User: The target is an SGNH/GDSL hydrolase family protein from Sphingomonas: MLDCLLLGDSIATGIAAVLNAGGPICAVAARVGAGSGELAAQIAKAGPYPVTIVSMGTNDKRGSTGLDTNLANARMALGRARVLWVLPYDRRAAYSVTQVAFRFGDELIDLAGFATRDRIHPASYREVAAALPK
The starting antibody Fv, numbered sequentially along each chain, is: VH: QVQLVQSGAEVKKPGSSVKVSCKASGGIFFQNAFSWVRQAPGQGLEWMGGINLSYGTINYAQKFQGRVTITADESTSTAYMELSSLRSEDTAVYYCARTIIFSGTSSILDVWGQGTMVTVSS VL: QSVLTQPPSVSGAPGQRVTISCTGGNSDDGGGIIVHWYQQLPGAAPKLLIYGNILRPSGVPDRFSGSQSGTSASLAITGLQADDEADYYCQSSDSSDSQLFFGGGTQLTVL

Modelled complex:
């Protein structure tokens, strides 16, 4: 099991619950309802991890500013970590997350490939966690 | 912005080997993955193999297993592909490409080098 | 097995819509196919055009779009322009992402 960190919003907390079900594998700095502006504080509190999973963008409202900048700044703060981005169901936010991932060569998983119950959360976090790169 | 610059064109005799380099800049080399793809004149794209520096893994296409060797030098940010026992059918443009893992079961080749022409003739 | 089938060629007039199909391959969970699309202009290296069936990287205009149904994926180009004349490749990987494979390519001619 890799030593890992979960950052971001409720989707990250849902993934973390599955990954940590057999005991603590990943540190969790994610918060239900977190917007991208909170990423810097989450990273500062948690410190560096070799593997970091980030879910963000769902709580950045349409017309708000700063999503792209906050994602880029967060990614720079993660430095040499292996980073996996979870693309939200919201396609505008997914586009922004994809841009930072491509800029830095990070890994992606797109929630759009998974059933949702409310267009925000996957119906099964177990299926999402099972599809994470190893 | 990541850029991939490849070594220059080569002319080789059958039975020899060729080693093509791919120097990366503007990115985080040791945490990225790279693929090698070739294209014979007038033909399609053919994946040869790849290296994932973050995972420390190397995969080769079954067709090239035993003839292709992929390596990397982190100190120079350079990936290499060596193809041995060259035949005229190996005449092709050889590309390197940065690889991004998508959804755990799929890889994207998002940044490509300019290509290296390798001509195998006697 | 891990074969992606594309038509060898398609053609369209300027301003029209064309589609290029890609059939076969594996999914990441046994569901629908997941493919990426590349454009190769004459004399150039391939360029990523569409990924994850439907997503566009920065700089790709929205007249390029992708879709997927079952074991088939499709690239659509609307408002066809002379500069779209190129070869188009779909690409996927096996279920463990240890082998990558391309379709045979589709030559697009703008009439």
């Amino acid at each position: 099991m890799l030593d890992c960190l979960l950052l971001g919003d409720s989707i990250a907390t849902g993934i973390a619950a599955v990954l940590n079900a057999g005991g603590p594998i990943c540190a969790v700095a994610a918060r239900v309802g977190a917007g991208s502006g909170e990423l810097a504080a989450q990273i500062a509190k948690a410190g560096p991890y070799p593997v970091t999973i980030v879910s963000m963008g769902t709580n950045d409202k349409r017309g708000s500013t700063g999503l792209d900048t906050n994602l880029a700044n967060a990614r720079m703060a993660l430095g040499r970590a292996r980073v996996l981005w979870v693309l939200p169901y919201d396609r505008r936010a997914a586009y922004s997350v994809t841009q930072v991932a491509f800029r830095f060569g990070d890994e992606l998983i797109d929630l759009a490939g998974f059933a949702t119950r409310d267009r925000i959360h996957p119906a099964s976090y177990r299926e999402v966690a099972a599809a994470l790169p190893k | 912005q990541v850029q991939l610059v490849q070594s220059g064109a080569e002319v080789k005799k059958p039975g020899s080997s060729v080693k093509v380099s791919c120097k990366a800049s503007g990115g985080i080399f040791f945490q990225n993955a790279f693929s090698w793809v070739r294209q014979a004149p007038g033909q399609g794209l053919e994946w040869m193999g790849g290296i994932n520096l973050s995972y420390g893994t190397i995969n080769y296409a079954q067709k090239f297993q035993g003839r292709v060797t992929i390596t990397a030098d982190e100190s120079t940010s350079t990936a290499y592909m060596e193809l041995s026992s060259l035949r005229s059918e190996d005449t092709a443009v050889y590309y390197c490409a940065r690889t991004i893992i998508f959804s755990g079961t799929s890889s994207i080749l998002d940044v490509w080098g300019q290509g290296t022409m390798v001509t195998v003739s006697s | 097995q891990s074969v992606l089938t594309q038509p060898p060629s398609v053609s369209g007039a300027p301003g029209q819509r064309v589609t290029i199909s890609c059939t076969g391959g594996n999914s990441d969970d046994g569901g629908g196919i997941i493919v990426h699309w590349y454009q190769q202009l004459p004399g150039a290296a391939p360029k990523l055009l569409i990924y994850g069936n439907i997503l566009r990287p920065s700089g790709v205009p929205d007249r390029f779009s992708g879709s997927q149904s079952g074991t088939s994926a499709s690239l659509a180009i609307t408002g066809l322009q002379a500069d779209d004349e190129a070869d188009y490749y779909c690409q996927s990987s096996d279920s463990s992402d240890s082998q990558l494979f391309f379709g045979g390519g589709t030559q697009l001619t703008v009439l």
How does it sit?

Advisor: The structures and outcomes here are all computed predictions, not measurements. CDR-H3 lies along a target strand, with heavy I101 and S103 making backbone hydrogen bonds to target L108, and heavy F102 resting on target L108 and D110. Heavy I100 and light L48 and Y51 surround target F102, in a helix, whose backbone accepts a hydrogen bond from heavy R98. CDR-H1 touches target R80 and F104, while heavy Y55 meets target R82 and E107.

User: How does heavy I100L + D110N alter the interaction?

Advisor: It is predicted to be greatly diminished. Heavy I100 sits against target F102 and G105, and heavy D110 grazes target F102, but the mutant finds no reliable placement. Leucine's different branching may fit poorly, though the pair cannot be separated here. The starting design remains the current lead.

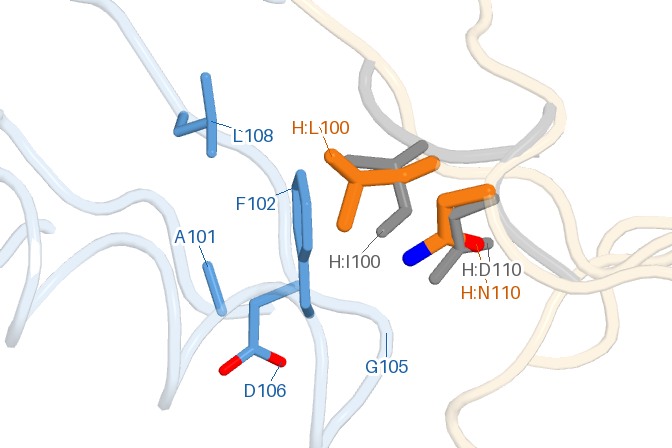
Heavy I100L + D110N near target F102 and G105, with old side chains gray, new ones orange and target residues blue. Throughout, dashed lines are the polar contacts of just the one model drawn; the text follows the consensus of the predictions, so the two can differ.

User: Is binding enhanced by heavy Y55R?

Advisor: Yes, in the prediction. The CDR-H2 tyrosine hydrogen-bonds to target R82 and E107. Arginine instead forms a salt bridge with E107 while still lying against R82. The charge pairing presumably outweighs repulsion from that neighboring arginine. This becomes the current lead.

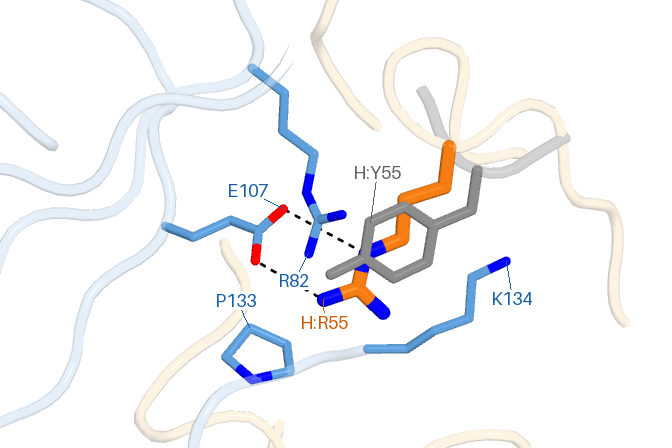
Heavy Y55R beside target R82 and E107.

User: Would heavy I101H make the binder better?

Advisor: Probably not; it looks unchanged. Histidine trades isoleucine's contact with target E107 for one with P133 and keeps the backbone bond to target L108, which may matter more than the side chain. It is not adopted.

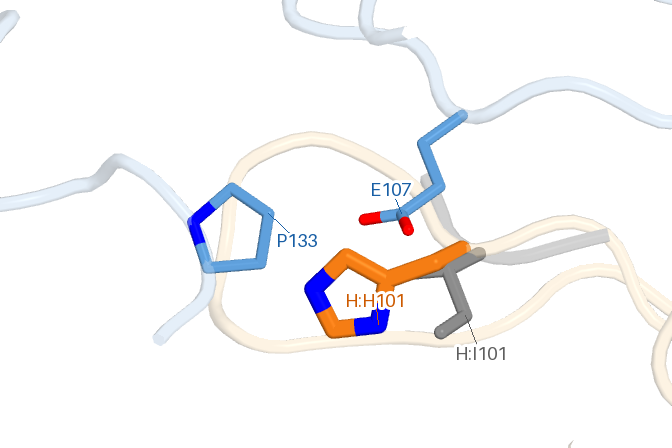
Heavy I101H with target E107 and P133.

User: What does heavy R98T do to the interaction?

Advisor: It is expected to weaken it severely. Arginine reaches from the base of CDR-H3 to the backbone of target F102; with threonine, no dependable pose emerges. Threonine is probably too short to supply that hydrogen bond. The arginine stays.

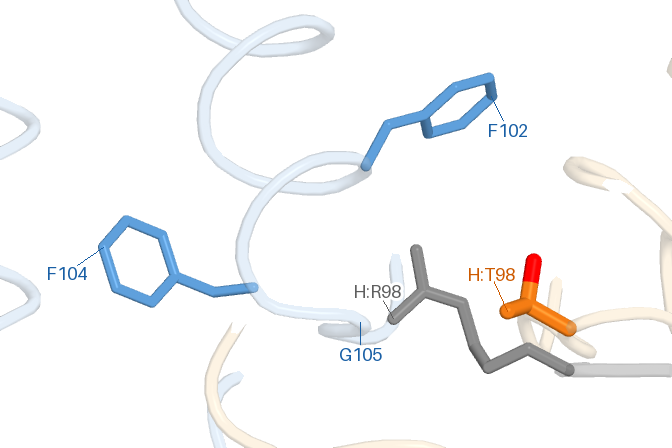
Heavy R98T near target F102, F104 and G105.

User: Does heavy I108D + light Y51F enhance binding?

Advisor: No, predicted binding falls sharply. Both original residues border target F102, heavy I108 only lightly. The mutant docks differently: the aspartate pairs with target R103, and the phenylalanine meets target A72, M76 and R103. A charge may be unwelcome beside the F102 ring, but neither substitution is isolated, and both are dropped.

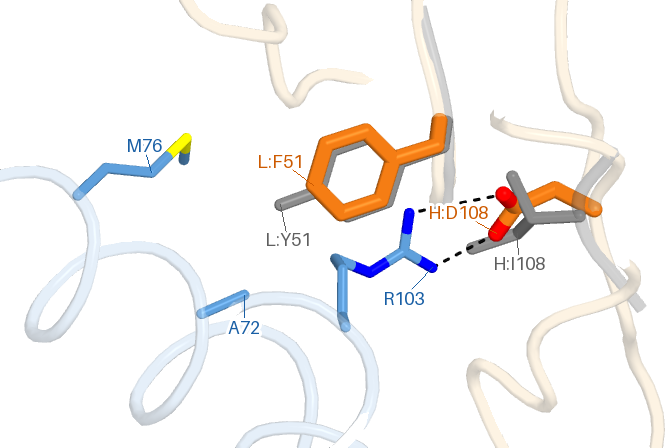
Heavy I108D + light Y51F with target A72, M76 and R103, the old binder overlaid on the new pose.

User: Would heavy N32K + I100L be an improvement?

Advisor: Probably not; it looks far worse. Heavy N32 hydrogen-bonds to the backbone of target F104, and heavy I100 covers target F102 and G105, whereas the mutant has no trustworthy pose. I100L is common to both poorly placed double mutants, which casts suspicion on it without clearing the lysine. The current lead stands.

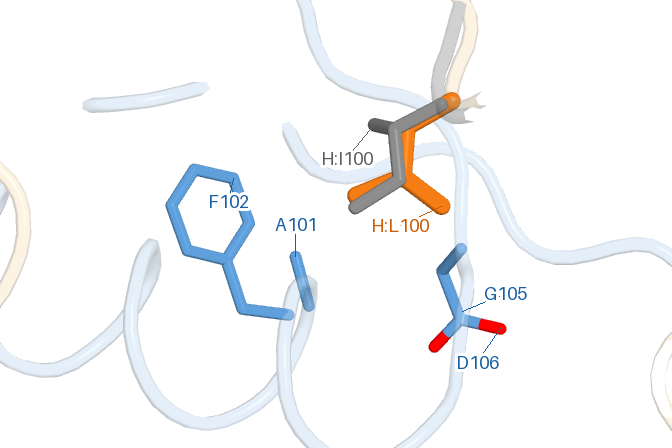
Heavy I100L near target F102 and G105.

User: How does light Y51D affect the interaction?

Advisor: It leaves the predicted interaction about the same. This framework tyrosine leans on target F102, which aspartate hardly reaches. New contacts elsewhere may compensate: heavy N32 bonds to the target G105 backbone, heavy R55 touches target K134, and heavy F102 touches target I109. Tyrosine is retained.

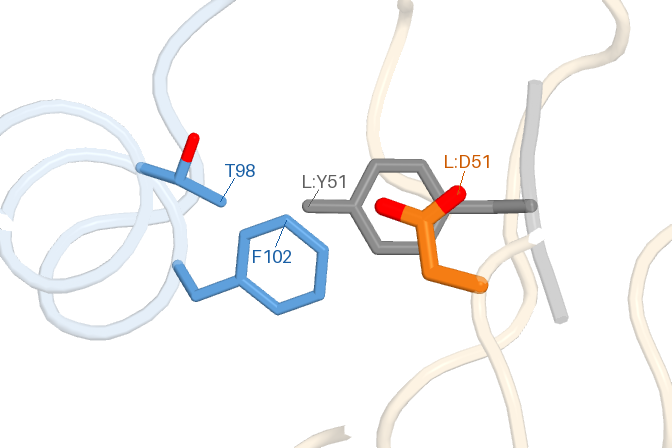
Light Y51D beside target T98 and F102.

User: Is binding enhanced by heavy Q31T + D110N?

Advisor: Yes, it is modelled as stronger. Threonine stays against target R80 but loses glutamine's bond to its backbone, and asparagine touches target F102 more lightly than aspartate does. These contacts do not explain the gain, and neither substitution can claim it alone. Both enter the current lead. Since D110N is tolerated here, I100L looks the likelier problem in their earlier pairing.

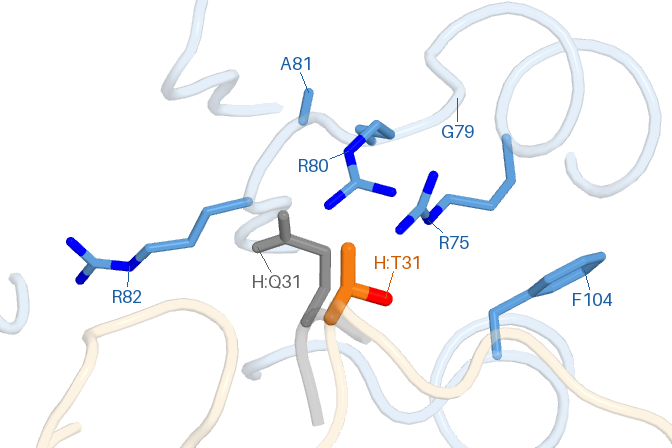
Heavy Q31T near target R80, R82 and F104.

User: Would light Y51M make a better binder?

Advisor: Probably not; it looks much the same. Methionine covers target T98 and F102 as tyrosine does, and heavy T31 gains a bond to the target F104 backbone. An aromatic ring seems unnecessary here. The current lead is unchanged.

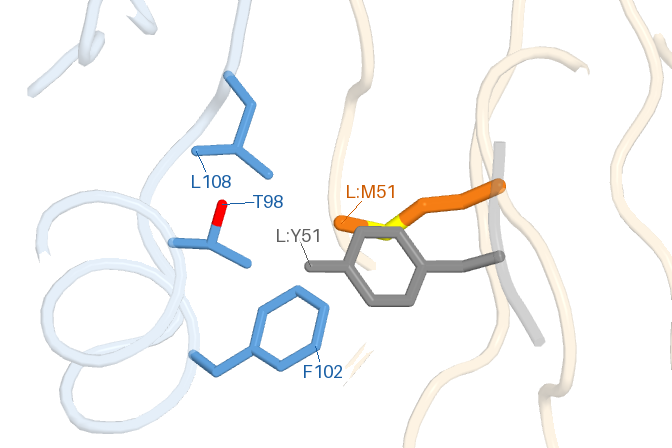
Light Y51M against target T98 and F102.

User: How does heavy G104I + light Y51F change the interaction?

Advisor: The computed interaction is much weaker. Phenylalanine preserves tyrosine's contacts with target T98 and F102. Isoleucine, like the glycine, only brushes target A131 and P133, while heavy R55 and I101 gain contact with P133. The contacts offer no clear explanation. CDR-H3 may need glycine's flexibility, although Y51F also appears in another poor mutant. Neither is kept.

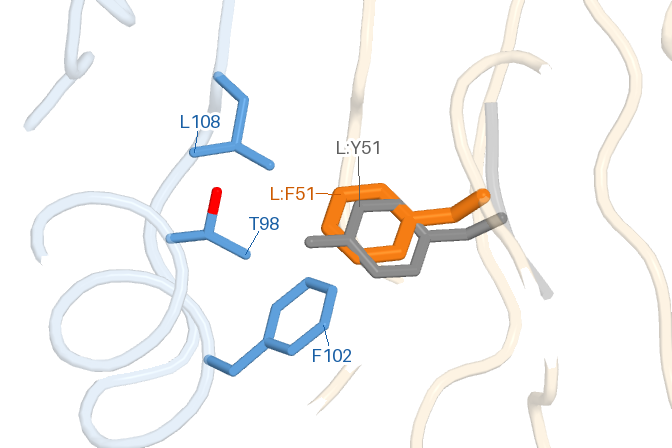
Light Y51F with target T98 and F102.

User: Does heavy S54A strengthen binding?

Advisor: Yes, according to the prediction. Serine and alanine both rest on target R82, so the difference shows elsewhere. Heavy F102 and S103 gain contact with target I109, and heavy N110 bonds to the target F102 backbone, while heavy T31 leaves target R80 and light L48 leaves target F102. Removing the hydroxyl may let the antibody settle better along the strand. This is now the current lead.

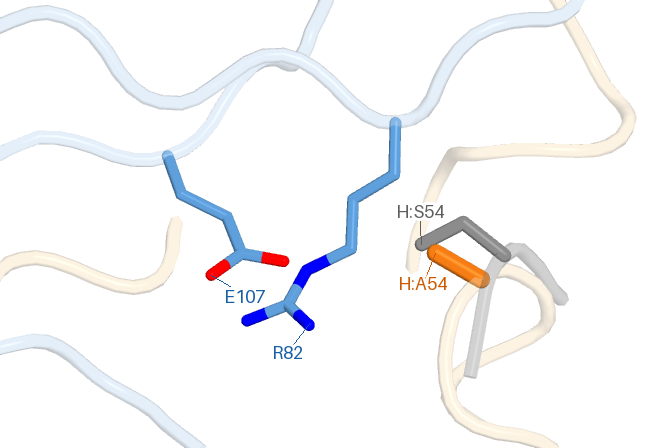
Heavy S54A near target R82 and E107.

User: Would heavy T31D + I101R improve it?

Advisor: Probably not; it looks far worse. Position 31 trades contact with target R82 for a salt bridge to target R80. The new arginine keeps isoleucine's contacts and bonds to the target K134 backbone, but brings positive charge near R82. Heavy R55 loses its salt bridge to target E107, and heavy F102 and S103 lose target I109. Crowded positive charges are a plausible cause, though the aspartate may contribute. Both are discarded.

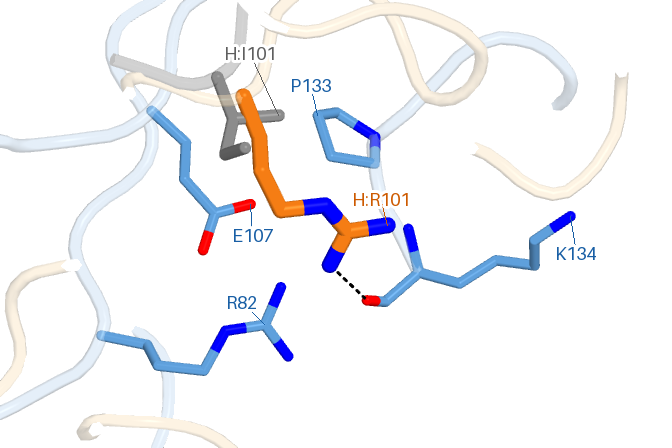
Heavy I101R among target R82, E107 and K134.

User: What effect does heavy I100V have on the interaction?

Advisor: It is predicted to diminish it. Valine still meets target F102 and G105, but heavy F102 loses target I109. With one carbon fewer, valine may fill the space less well and shift the loop. Given the leucine mutants, both size and shape seem to count, and isoleucine stays.

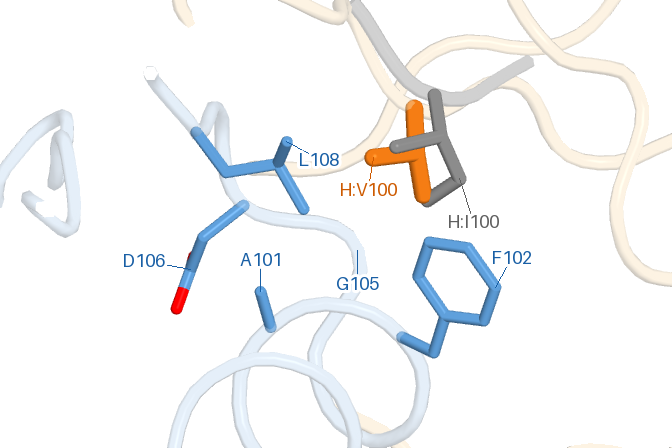
Heavy I100V against target F102 and G105.

User: Is binding enhanced by heavy T99F + F102L?

Advisor: No, it is expected to weaken. Heavy position 99 makes no lasting target contact with either side chain. Heavy F102 spans target L87, L108, I109 and D110, whereas leucine reaches only L108. That lost coverage is the likelier cause. The current lead holds.

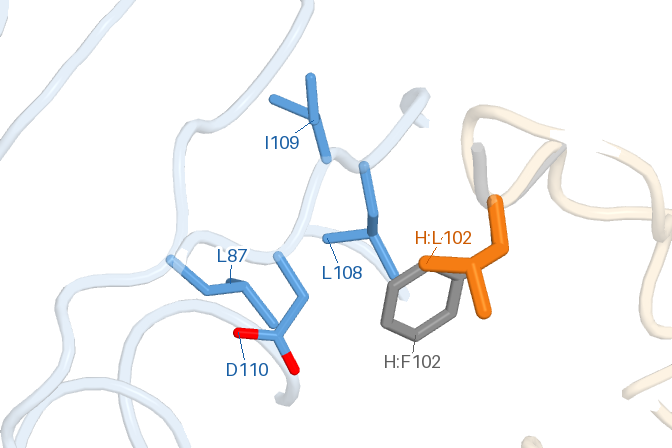
Heavy F102L with target L87, L108, I109 and D110.

User: Would heavy F102L alone make the binder better?

Advisor: Probably not; it looks worse too. Leucine again keeps only target L108, so this substitution suffices for a predicted loss without T99F. The broad ring apparently suits this patch, and it is retained.

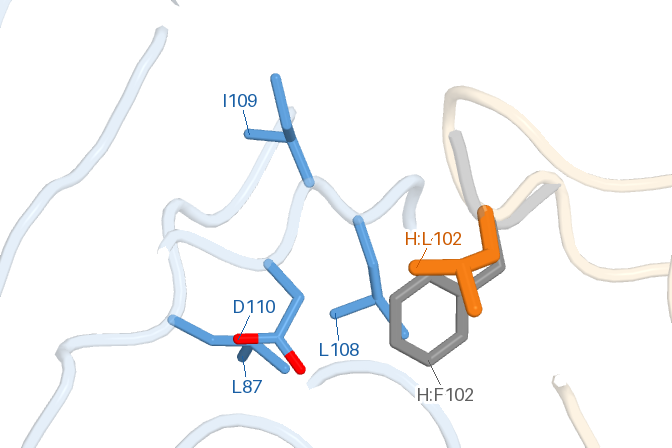
Heavy F102L alone beside target L87, L108, I109 and D110.

User: How does heavy I100V + S103N alter the interaction?

Advisor: The modelled interaction is diminished. Valine keeps target F102 and G105 and adds L108. Asparagine preserves serine's contacts with target L108 and I109, but gives up P133 and the A131 backbone bond for a bond to the target D110 backbone. Light L48 and Y51 gain contacts, yet heavy F102 again loses target I109. Since I100V is unfavorable alone, S103N evidently fails to rescue it; its own effect is unknown. Neither is adopted.

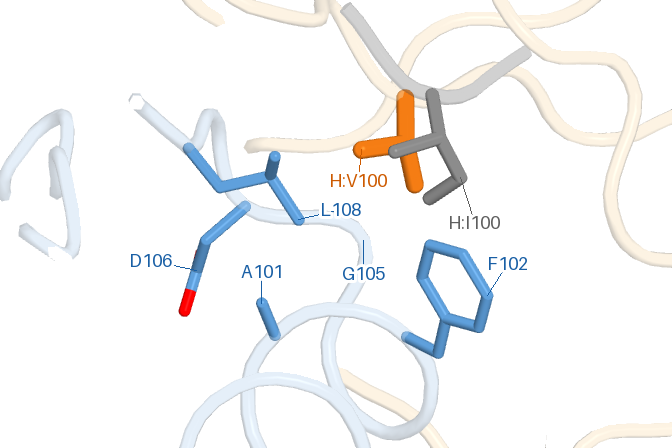
Heavy I100V near target F102, G105 and L108.

User: Which design is best overall?

Advisor: The one with heavy Q31T + S54A + Y55R + D110N, predicted to bind far better than the start, with a confidently modelled interface: VH: QVQLVQSGAEVKKPGSSVKVSCKASGGIFFTNAFSWVRQAPGQGLEWMGGINLARGTINYAQKFQGRVTITADESTSTAYMELSSLRSEDTAVYYCARTIIFSGTSSILNVWGQGTMVTVSS VL: QSVLTQPPSVSGAPGQRVTISCTGGNSDDGGGIIVHWYQQLPGAAPKLLIYGNILRPSGVPDRFSGSQSGTSASLAITGLQADDEADYYCQSSDSSDSQLFFGGGTQLTVL

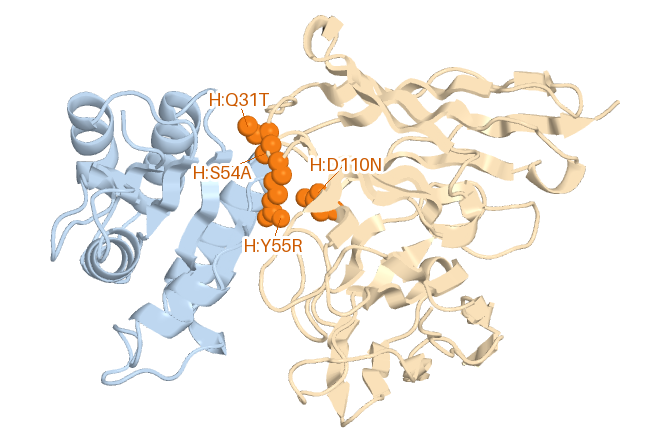
The whole final complex, with the target pale blue, the binder pale orange and side chains that differ from the start as orange spheres.

User: What does this target want from a binder?

Advisor: The predictions favor a CDR-H3 that pairs its backbone with target L108 through heavy positions 101 and 103, and lays a broad aromatic, heavy F102, across target L87 and L108 to D110. Around target F102 and G105, they favor isoleucine at heavy 100 and the long reach of heavy R98. Near target R82 and E107, they favor a small alanine at heavy 54 and a salt-bridging arginine at heavy 55. Heavy T31 and N110 are supported only as a pair. Light 51 tolerates methionine or aspartate, and heavy 101 tolerates histidine, without gain.

They argue against shortening heavy R98, I100 or F102. On the less certain evidence of paired substitutions, they also discourage leucine at heavy 100, bulk at heavy 104, negative charge at heavy 108 and further positive charge beside target R82.